# Editing a nanobody against KaiB

The starting design is a nanobody set against the circadian clock protein KaiB from Sedimentisphaera.

Target sequence: MSGDNTLMVLRLYVAGKNVNSTLAIENLEKLCRRCNSFEYDLKIVDVLKNPETALEKGIFVTPALEILEPAPGGMVYGTLSDSAVLKPFFPNL

Starting nanobody: QVQLVESGGGLVQAGGSLRLSCAASGSTSNILARGWYRQAPGKQRELVAAILADGEIIYADSVKGRFTLSRDNAKNTVYLQMNSLKPEDTAVYYCNVQKYIDYWGQGTQVTVSS

Here is the predicted structure of the unmutated complex.
Amino acid sequence: MSGDNTLMVLRLYVAGKNVNSTLAIENLEKLCRRCNSFEYDLKIVDVLKNPETALEKGIFVTPALEILEPAPGGMVYGTLSDSAVLKPFFPNL
Amino acid sequence: QVQLVESGGGLVQAGGSLRLSCAASGSTSNILARGWYRQAPGKQRELVAAILADGEIIYADSVKGRFTLSRDNAKNTVYLQMNSLKPEDTAVYYCNVQKYIDYWGQGTQVTVSS
């Protein structure tokens, strides 16, 4: 059974369409394809649509990746181009 | 690679003041933001105040005018001066540094009694 895969709940915060947003999305999609140890619940969130919510969560810089599950989770800031920063969250990288 | 040392929490009567400190050490270049969050029992952790890399300071609406965030770059330390404290300010206060990822302190309890 494939029930051994952990669900990873991800939210990628972007501010509209720009080069950094596009790069972060591309890198995240590549990461999810390459790291098949998880099943992914991924959503892209445009902070310009709900700026008060982003500030309340402490999202001052985009792109930002929020890892909600598995615990303990965390935030990764930037375009997701540095695999060393990602490896604690994606160990098969 | 960032270590955070918090101090300054405690018990205080309503209307009183406390000053929280958070010293950062380790790899402290390229910090995006520094500040404080708090979490009351049964509530989600919320932003209190942050200072951004460009020097802009952001406060939650609930603390504007009462709390002041400042920094001492020579000591790699941020301070949260909390004046006119109210019982609803009771929470665990967490120091935060945003770099590549979030770094968190262990938390310090602030309790405001009537």

The binder's A33 (CDR1), L47 (framework) and A50, L52 and I58 (CDR2) gather around F60, in a target loop. Its CDR3 lies along the target strand formed by M75, V76 and Y77, and reaches the helical V85 and F89. Numbering is sequential along each chain and follows no antibody scheme.

Every structure and binding effect here is computed, not measured. Each trial edits the best design so far, the parent, and is compared with it.

1. The edit is Q to H at position 98, in CDR3. Q98 rests against the target's F60 and Y77 and hydrogen-bonds to Y77 and the G58 backbone. Would this be a predicted gain or loss for binding? A large loss. No reliable pose emerges; a rigid imidazole probably cannot match the reach and bonding geometry of glutamine's amide.

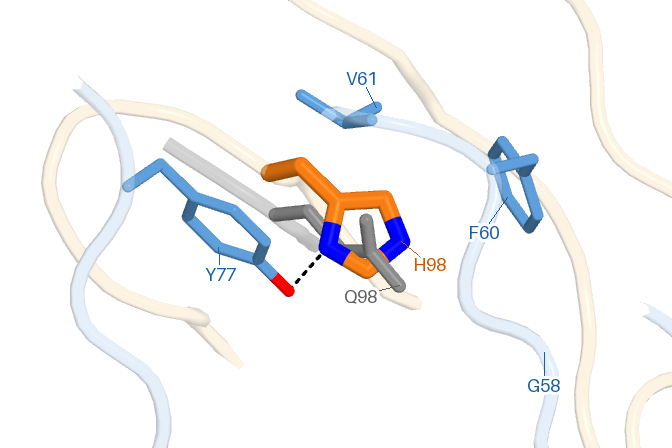
Q to H at position 98 near target G58, F60, V61 and Y77, with the old side chain gray, the new one orange and target residues blue. These views use one predicted model apiece and draw its polar contacts as dashes; only those that persist from model to model count as bonds in the text.

2. The edit is I to L at position 58, where the isoleucine touches the target's F60. Is this variant worth pursuing for binding? No, it is predicted to bind far worse. Its placement becomes uncertain. The two residues are equally large and similarly hydrophobic, so branching may matter, though no contacts are available to confirm it.

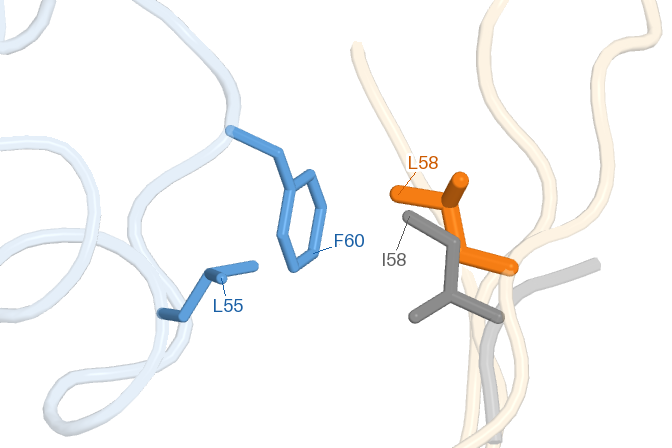
I to L at position 58, beside target L55 and F60.

3. The edits are L to Y at position 32, K to V at 99 and D to N at 102. L32 leans on the target's Y77, K99 grazes it, and D102 hydrogen-bonds to it while touching M75. Could you tell me whether they improve predicted affinity? No, it drops sharply. The binder has no dependable pose. All three edits alter the surroundings of Y77, and none can be singled out.

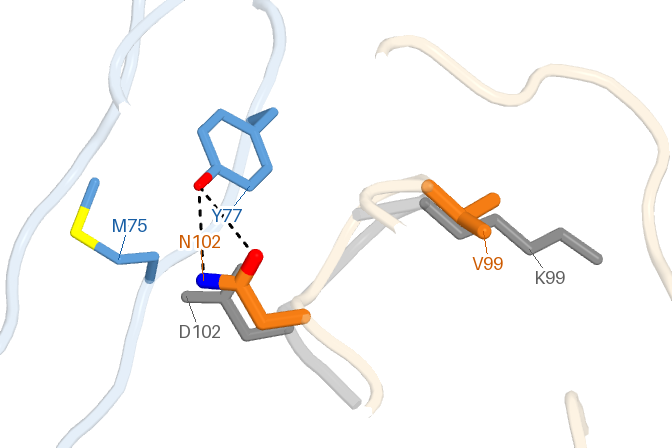
D to N at position 102 and K to V at 99, near target M75 and Y77.

4. The edits are L to R at position 52, I to L at 58 and D to T at 102. L52 and I58 contact the target's F60, and D102 meets M75 and Y77. Is the variant expected to keep, gain or lose binding? It is likely to lose a great deal. No trustworthy complex forms. Leucine at 58 does as much alone, so little is learned about the other edits.

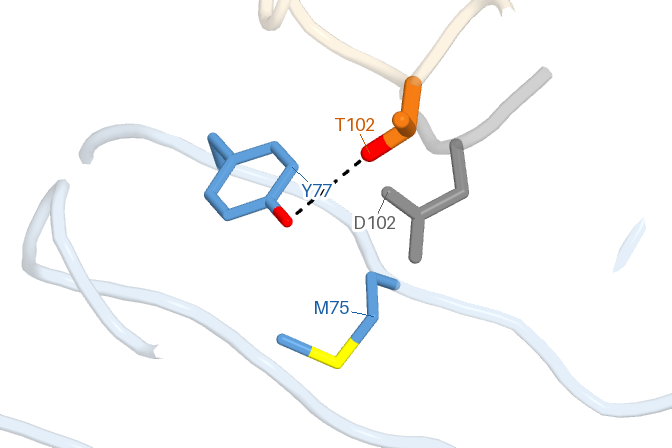
D to T at position 102, near target M75 and Y77.

5. The edit is Y to F at position 100. Y100 touches the target's V85 and makes a backbone-to-backbone hydrogen bond with Y77. Does this reduce predicted binding? No, it holds about level, and the parent stays. F100 keeps both interactions, suggesting that the hydroxyl contributes little.

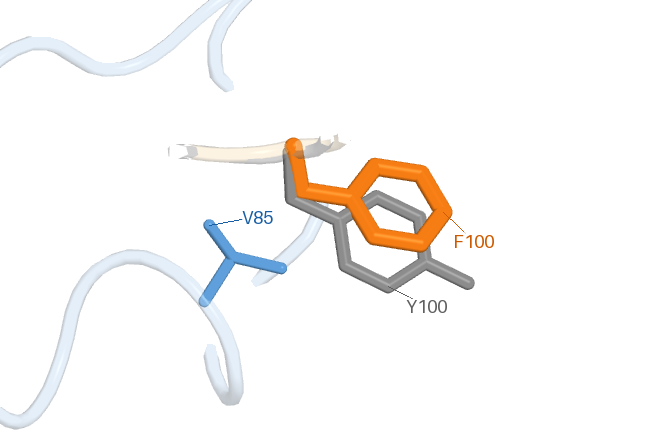
Y to F at position 100, beside target V85.

6. The edits are L to K at position 32 and I to Y at 101. L32 lies against the target's Y77, and I101 against V76 and F89. Do they make a better binder in the model? No, a worse one. The pose is unresolved. A charge at 32 or extra bulk at 101 could disturb these hydrophobic contacts.

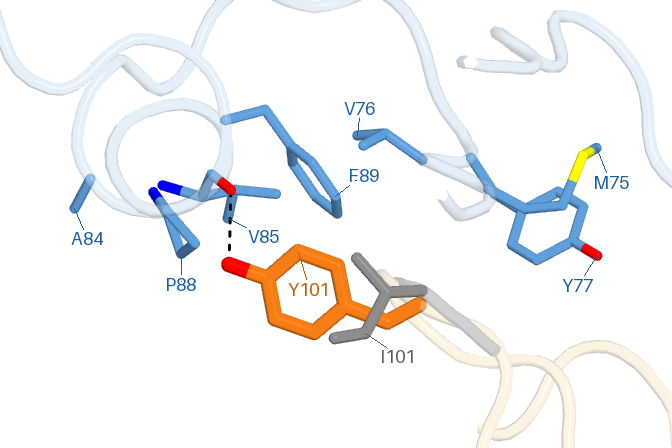
I to Y at position 101, among target residues including V76, V85 and F89.

7. The edits are I to Y at position 58 and D to A at 102. I58 touches the target's F60, while D102 touches M75 and hydrogen-bonds to Y77. Would predicted binding gain or lose? It loses heavily. There is no credible pose. Alanine cannot make a side-chain hydrogen bond, a plausible cost, but the tyrosine's effect is not separated from it.

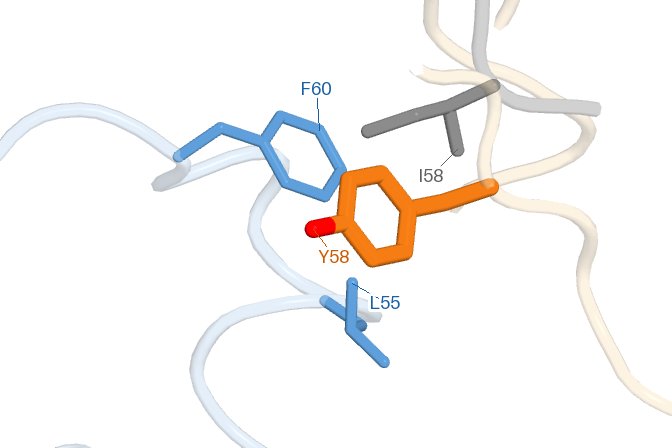
I to Y at position 58, beside target L55 and F60.

8. The edits are L to I at position 32, L to A at 52 and Q to G at 98. L32 contacts the target's Y77, L52 contacts F60, and Q98 touches both and bonds to Y77 and G58. Is this variant worth pursuing? No, its predicted binding is much worse. It finds no settled position. Shrinking both 52 and 98 plausibly leaves F60 poorly covered, and glycine lacks the bonding amide.

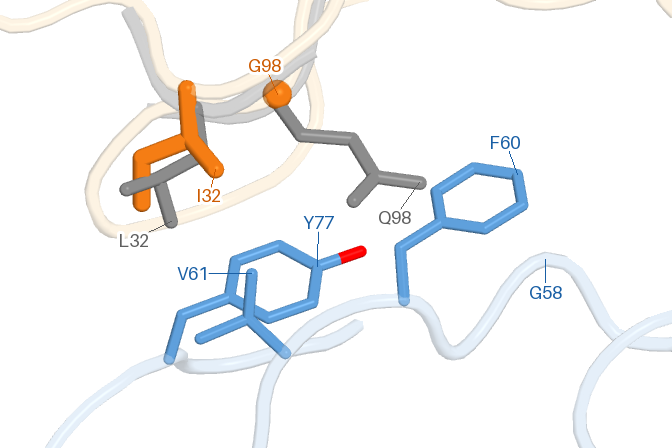
L to I at position 32 and Q to G at 98, laid onto the parent's pose near target G58, F60, V61 and Y77.

9. The edit is Y to D at position 100, where the tyrosine meets the target's V85 and pairs its backbone with Y77. Can you say whether predicted affinity improves? Yes, greatly, and this variant becomes the parent. D100 keeps the same interactions, so the contacts do not explain the gain. An aromatic ring appears unnecessary here.

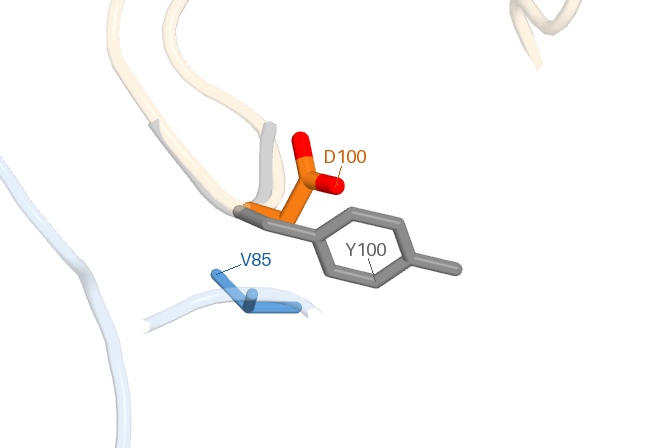
Y to D at position 100, beside target V85.

10. The edits are L to I at position 32, L to P at 52 and I to V at 101. In this parent, L32 touches the target's V61 and Y77, L52 touches F60, and I101 touches V76 and F89. Is binding expected to hold, rise or fall? It is likely to rise, and all three edits are carried forward. Each new residue keeps its predecessor's partners. More compact or rigid hydrophobic side chains may fit better, but no single edit can take the credit.

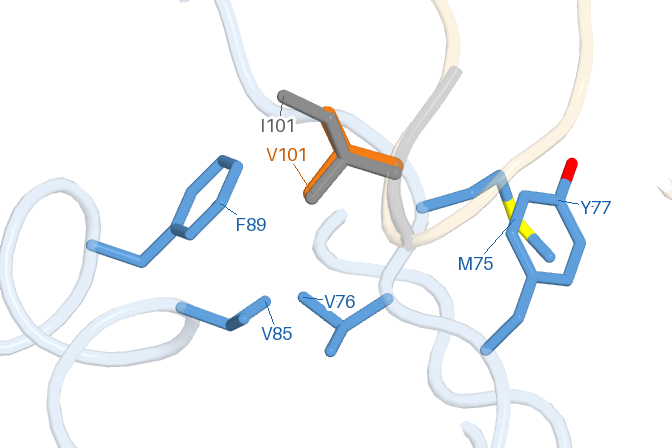
I to V at position 101, among target M75, V76, Y77, V85 and F89.

11. The edits are A to S at position 53 and I to Y at 58. A53 has no lasting target contact, and I58 meets F60. Do they reduce predicted binding? No, they increase it, and both enter the parent. S53 still makes no regular contact, but Y58 reaches the target's L55 and E56 as well as F60. That broader packing may explain the gain, even though the binder's D61 now lies near the target's like-charged E52. The loss in trial 7 may therefore reflect alanine at 102, or the different parent.

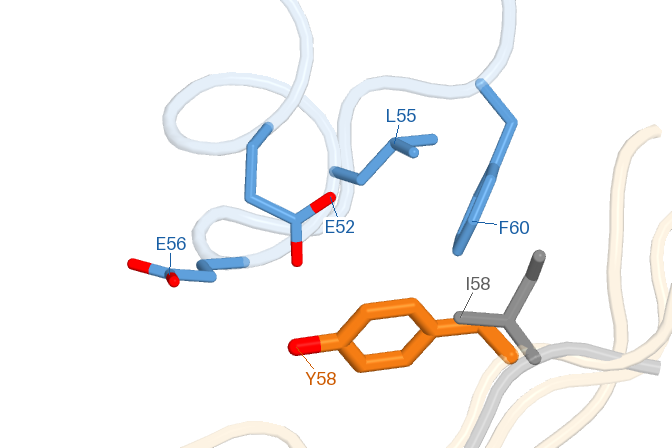
I to Y at position 58, near target E52, L55, E56 and F60.

12. The edits are Y to K at position 58 and D to N at 102. Y58 covers the target's L55, E56 and F60, and D102 touches M75 and bonds to Y77. Is the result predicted to be a better binder? No, a far worse one. The model cannot place it with confidence. Losing the ring, losing the carboxylate, or both could be responsible.

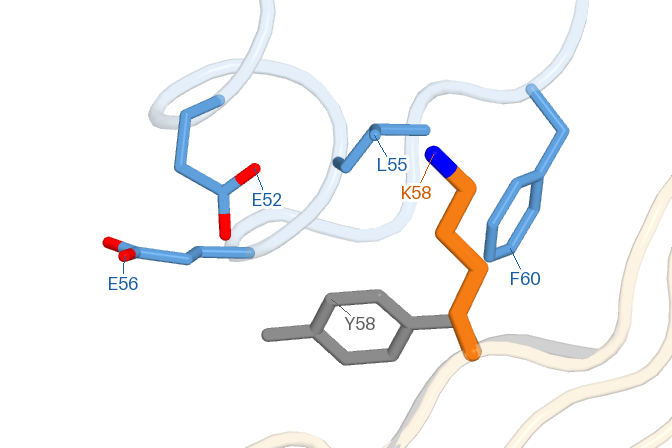
Y to K at position 58, laid onto the parent's pose near target E52, L55, E56 and F60.

13. The edits are I to T at position 32, Y to S at 58 and D to G at 100. I32 contacts the target's V61 and Y77, Y58 spans L55, E56 and F60, and D100 touches V85 and pairs with the Y77 backbone. Is this a computed gain or loss for binding? A large loss. T32 retains only V61, S58 just brushes L55 and F60, and G100 keeps the backbone bond but leaves V85. The binder's Q98 regains a hydrogen bond to Y77 and its D61 moves away from the target's E52, but the thinner packing seems to outweigh both.

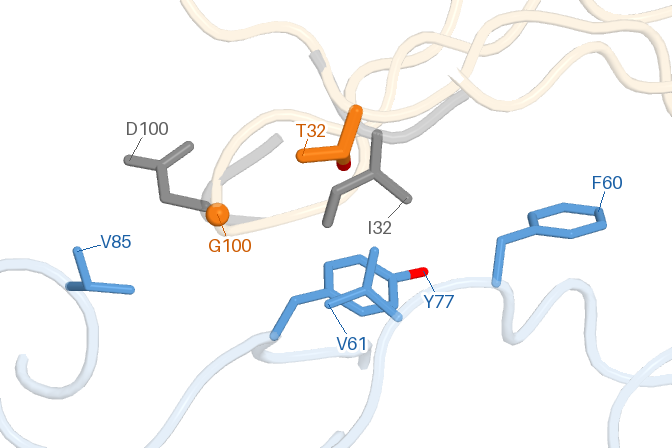
D to G at position 100 and I to T at 32, near target F60, V61, Y77 and V85.

14. The edits are A to F at position 33, Y to N at 58 and D to M at 100. A33 and Y58 both touch the target's F60, Y58 also meets L55 and E56, and D100 meets Y77 and V85. Is the variant worth pursuing? No, it is predicted to bind far worse. No convincing pose results. Phenylalanine may crowd F60 while asparagine offers less packing surface, though neither effect is isolated.

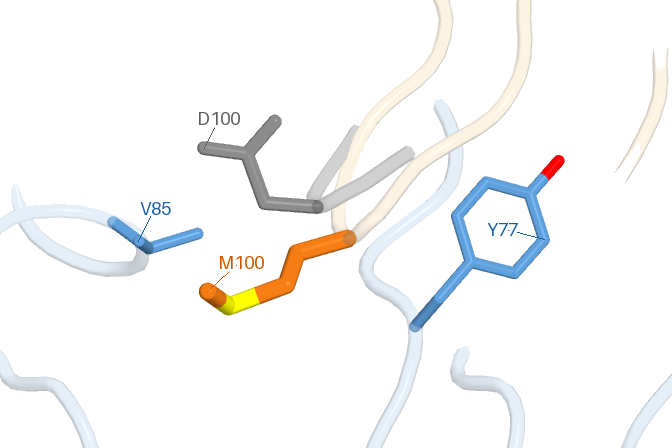
D to M at position 100, laid onto the parent's pose near target Y77 and V85.

15. The edits are Y to K at position 58 and D to K at 100. Y58 lies over the target's L55, E56 and F60, and D100 lies by Y77 and V85. Could you tell me whether modelled affinity improves? No, it falls steeply. K100 keeps the old contacts and adds a salt bridge to the target's D82, and the binder's Q98 bonds to Y77. However, K58 touches only L55, and the binder's L47 shifts from F60 to L55. Uncovering F60 may cost more than the new bonds supply.

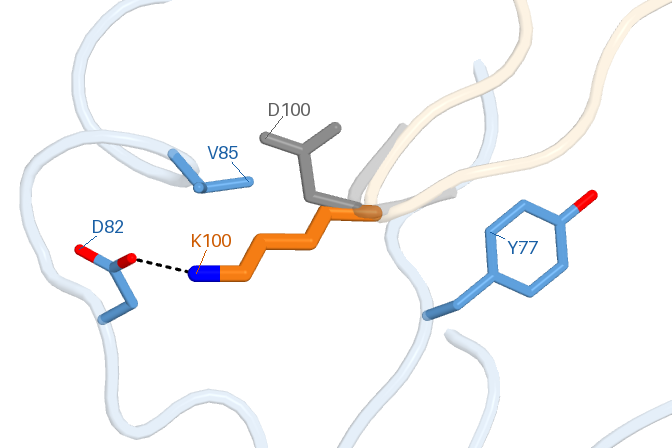
D to K at position 100, near target Y77, D82 and V85.

16. The edits are I to P at position 32, A to E at 33 and K to I at 99. I32 touches the target's V61 and Y77, A33 touches F60, and K99 skims Y77. Is the variant expected to keep, gain or lose binding? A large loss is likely. Its pose cannot be trusted. Proline may distort CDR1, and glutamate would put a charge against the F60 ring, but the blame cannot be divided.

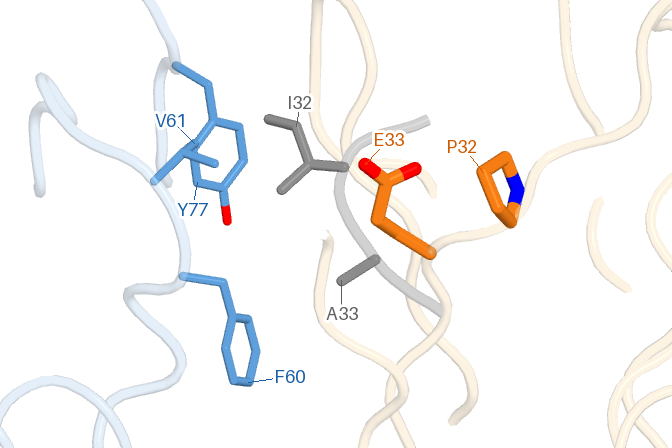
I to P at position 32 and A to E at 33, laid onto the parent's pose near target F60, V61 and Y77.

17. The edits are D to N at position 54, Y to I at 58 and D to Y at 100. D54 has no persistent target contact, Y58 meets the target's L55, E56 and F60, and D100 meets Y77 and V85. Do they reduce predicted binding? Yes, by a wide margin. N54 remains without a steady partner, I58 reaches only F60, Y100 keeps its position's contacts, and the binder's Q98 bonds to Y77. Restoring the starting residues at 58 and 100 probably undoes earlier gains.

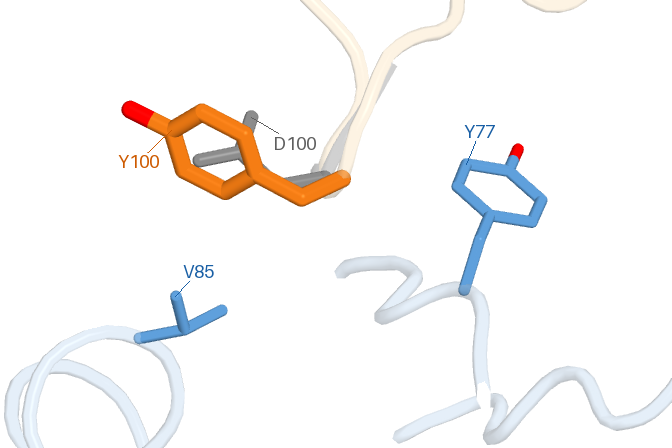
D to Y at position 100, near target Y77 and V85.

The best design is the one from trial 11, carrying I32, P52, S53, Y58, D100 and V101. It is predicted to bind far better than the start, and its interface is modelled with confidence.

Final nanobody: QVQLVESGGGLVQAGGSLRLSCAASGSTSNIIARGWYRQAPGKQRELVAAIPSDGEIYYADSVKGRFTLSRDNAKNTVYLQMNSLKPEDTAVYYCNVQKDVDYWGQGTQVTVSS

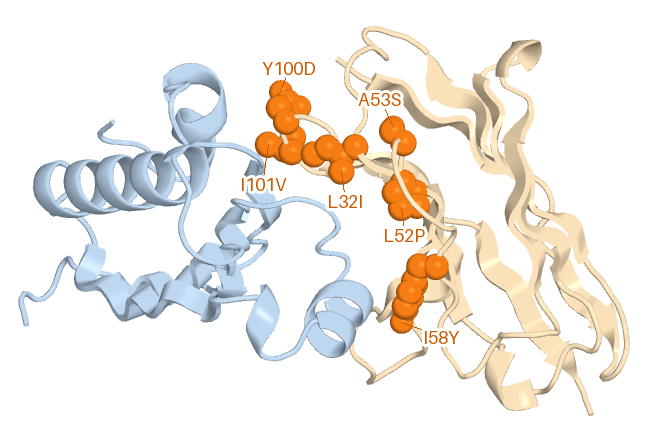
The final complex, with the target pale blue, the binder pale orange and side chains that differ from the start as orange spheres.

Against this target, the predictions favor a close hydrophobic surround for F60. The binder supplies it with small A33 and A50, L47 and compact P52, plus a tyrosine at 58 that extends to the target's L55 and E56.

They also favor a firm hold on the target's strand. On the binder, this means a branched hydrophobic residue at 32 against V61 and Y77, and glutamine at 98 bonding to the G58 backbone. Aspartate is preferred at 100, whose backbone pairs with Y77, along with a modest hydrophobic residue at 101 against V76 and aspartate at 102 bonding to Y77.

The clearest edits to avoid are histidine at 98 and leucine at 58, each a large predicted loss alone. Replacing D102, enlarging A33, or putting lysine or a small polar residue at 58 always accompanies a loss too, though only in combination with other edits. In these models, an added salt bridge or hydrogen bond does not make up for lost packing.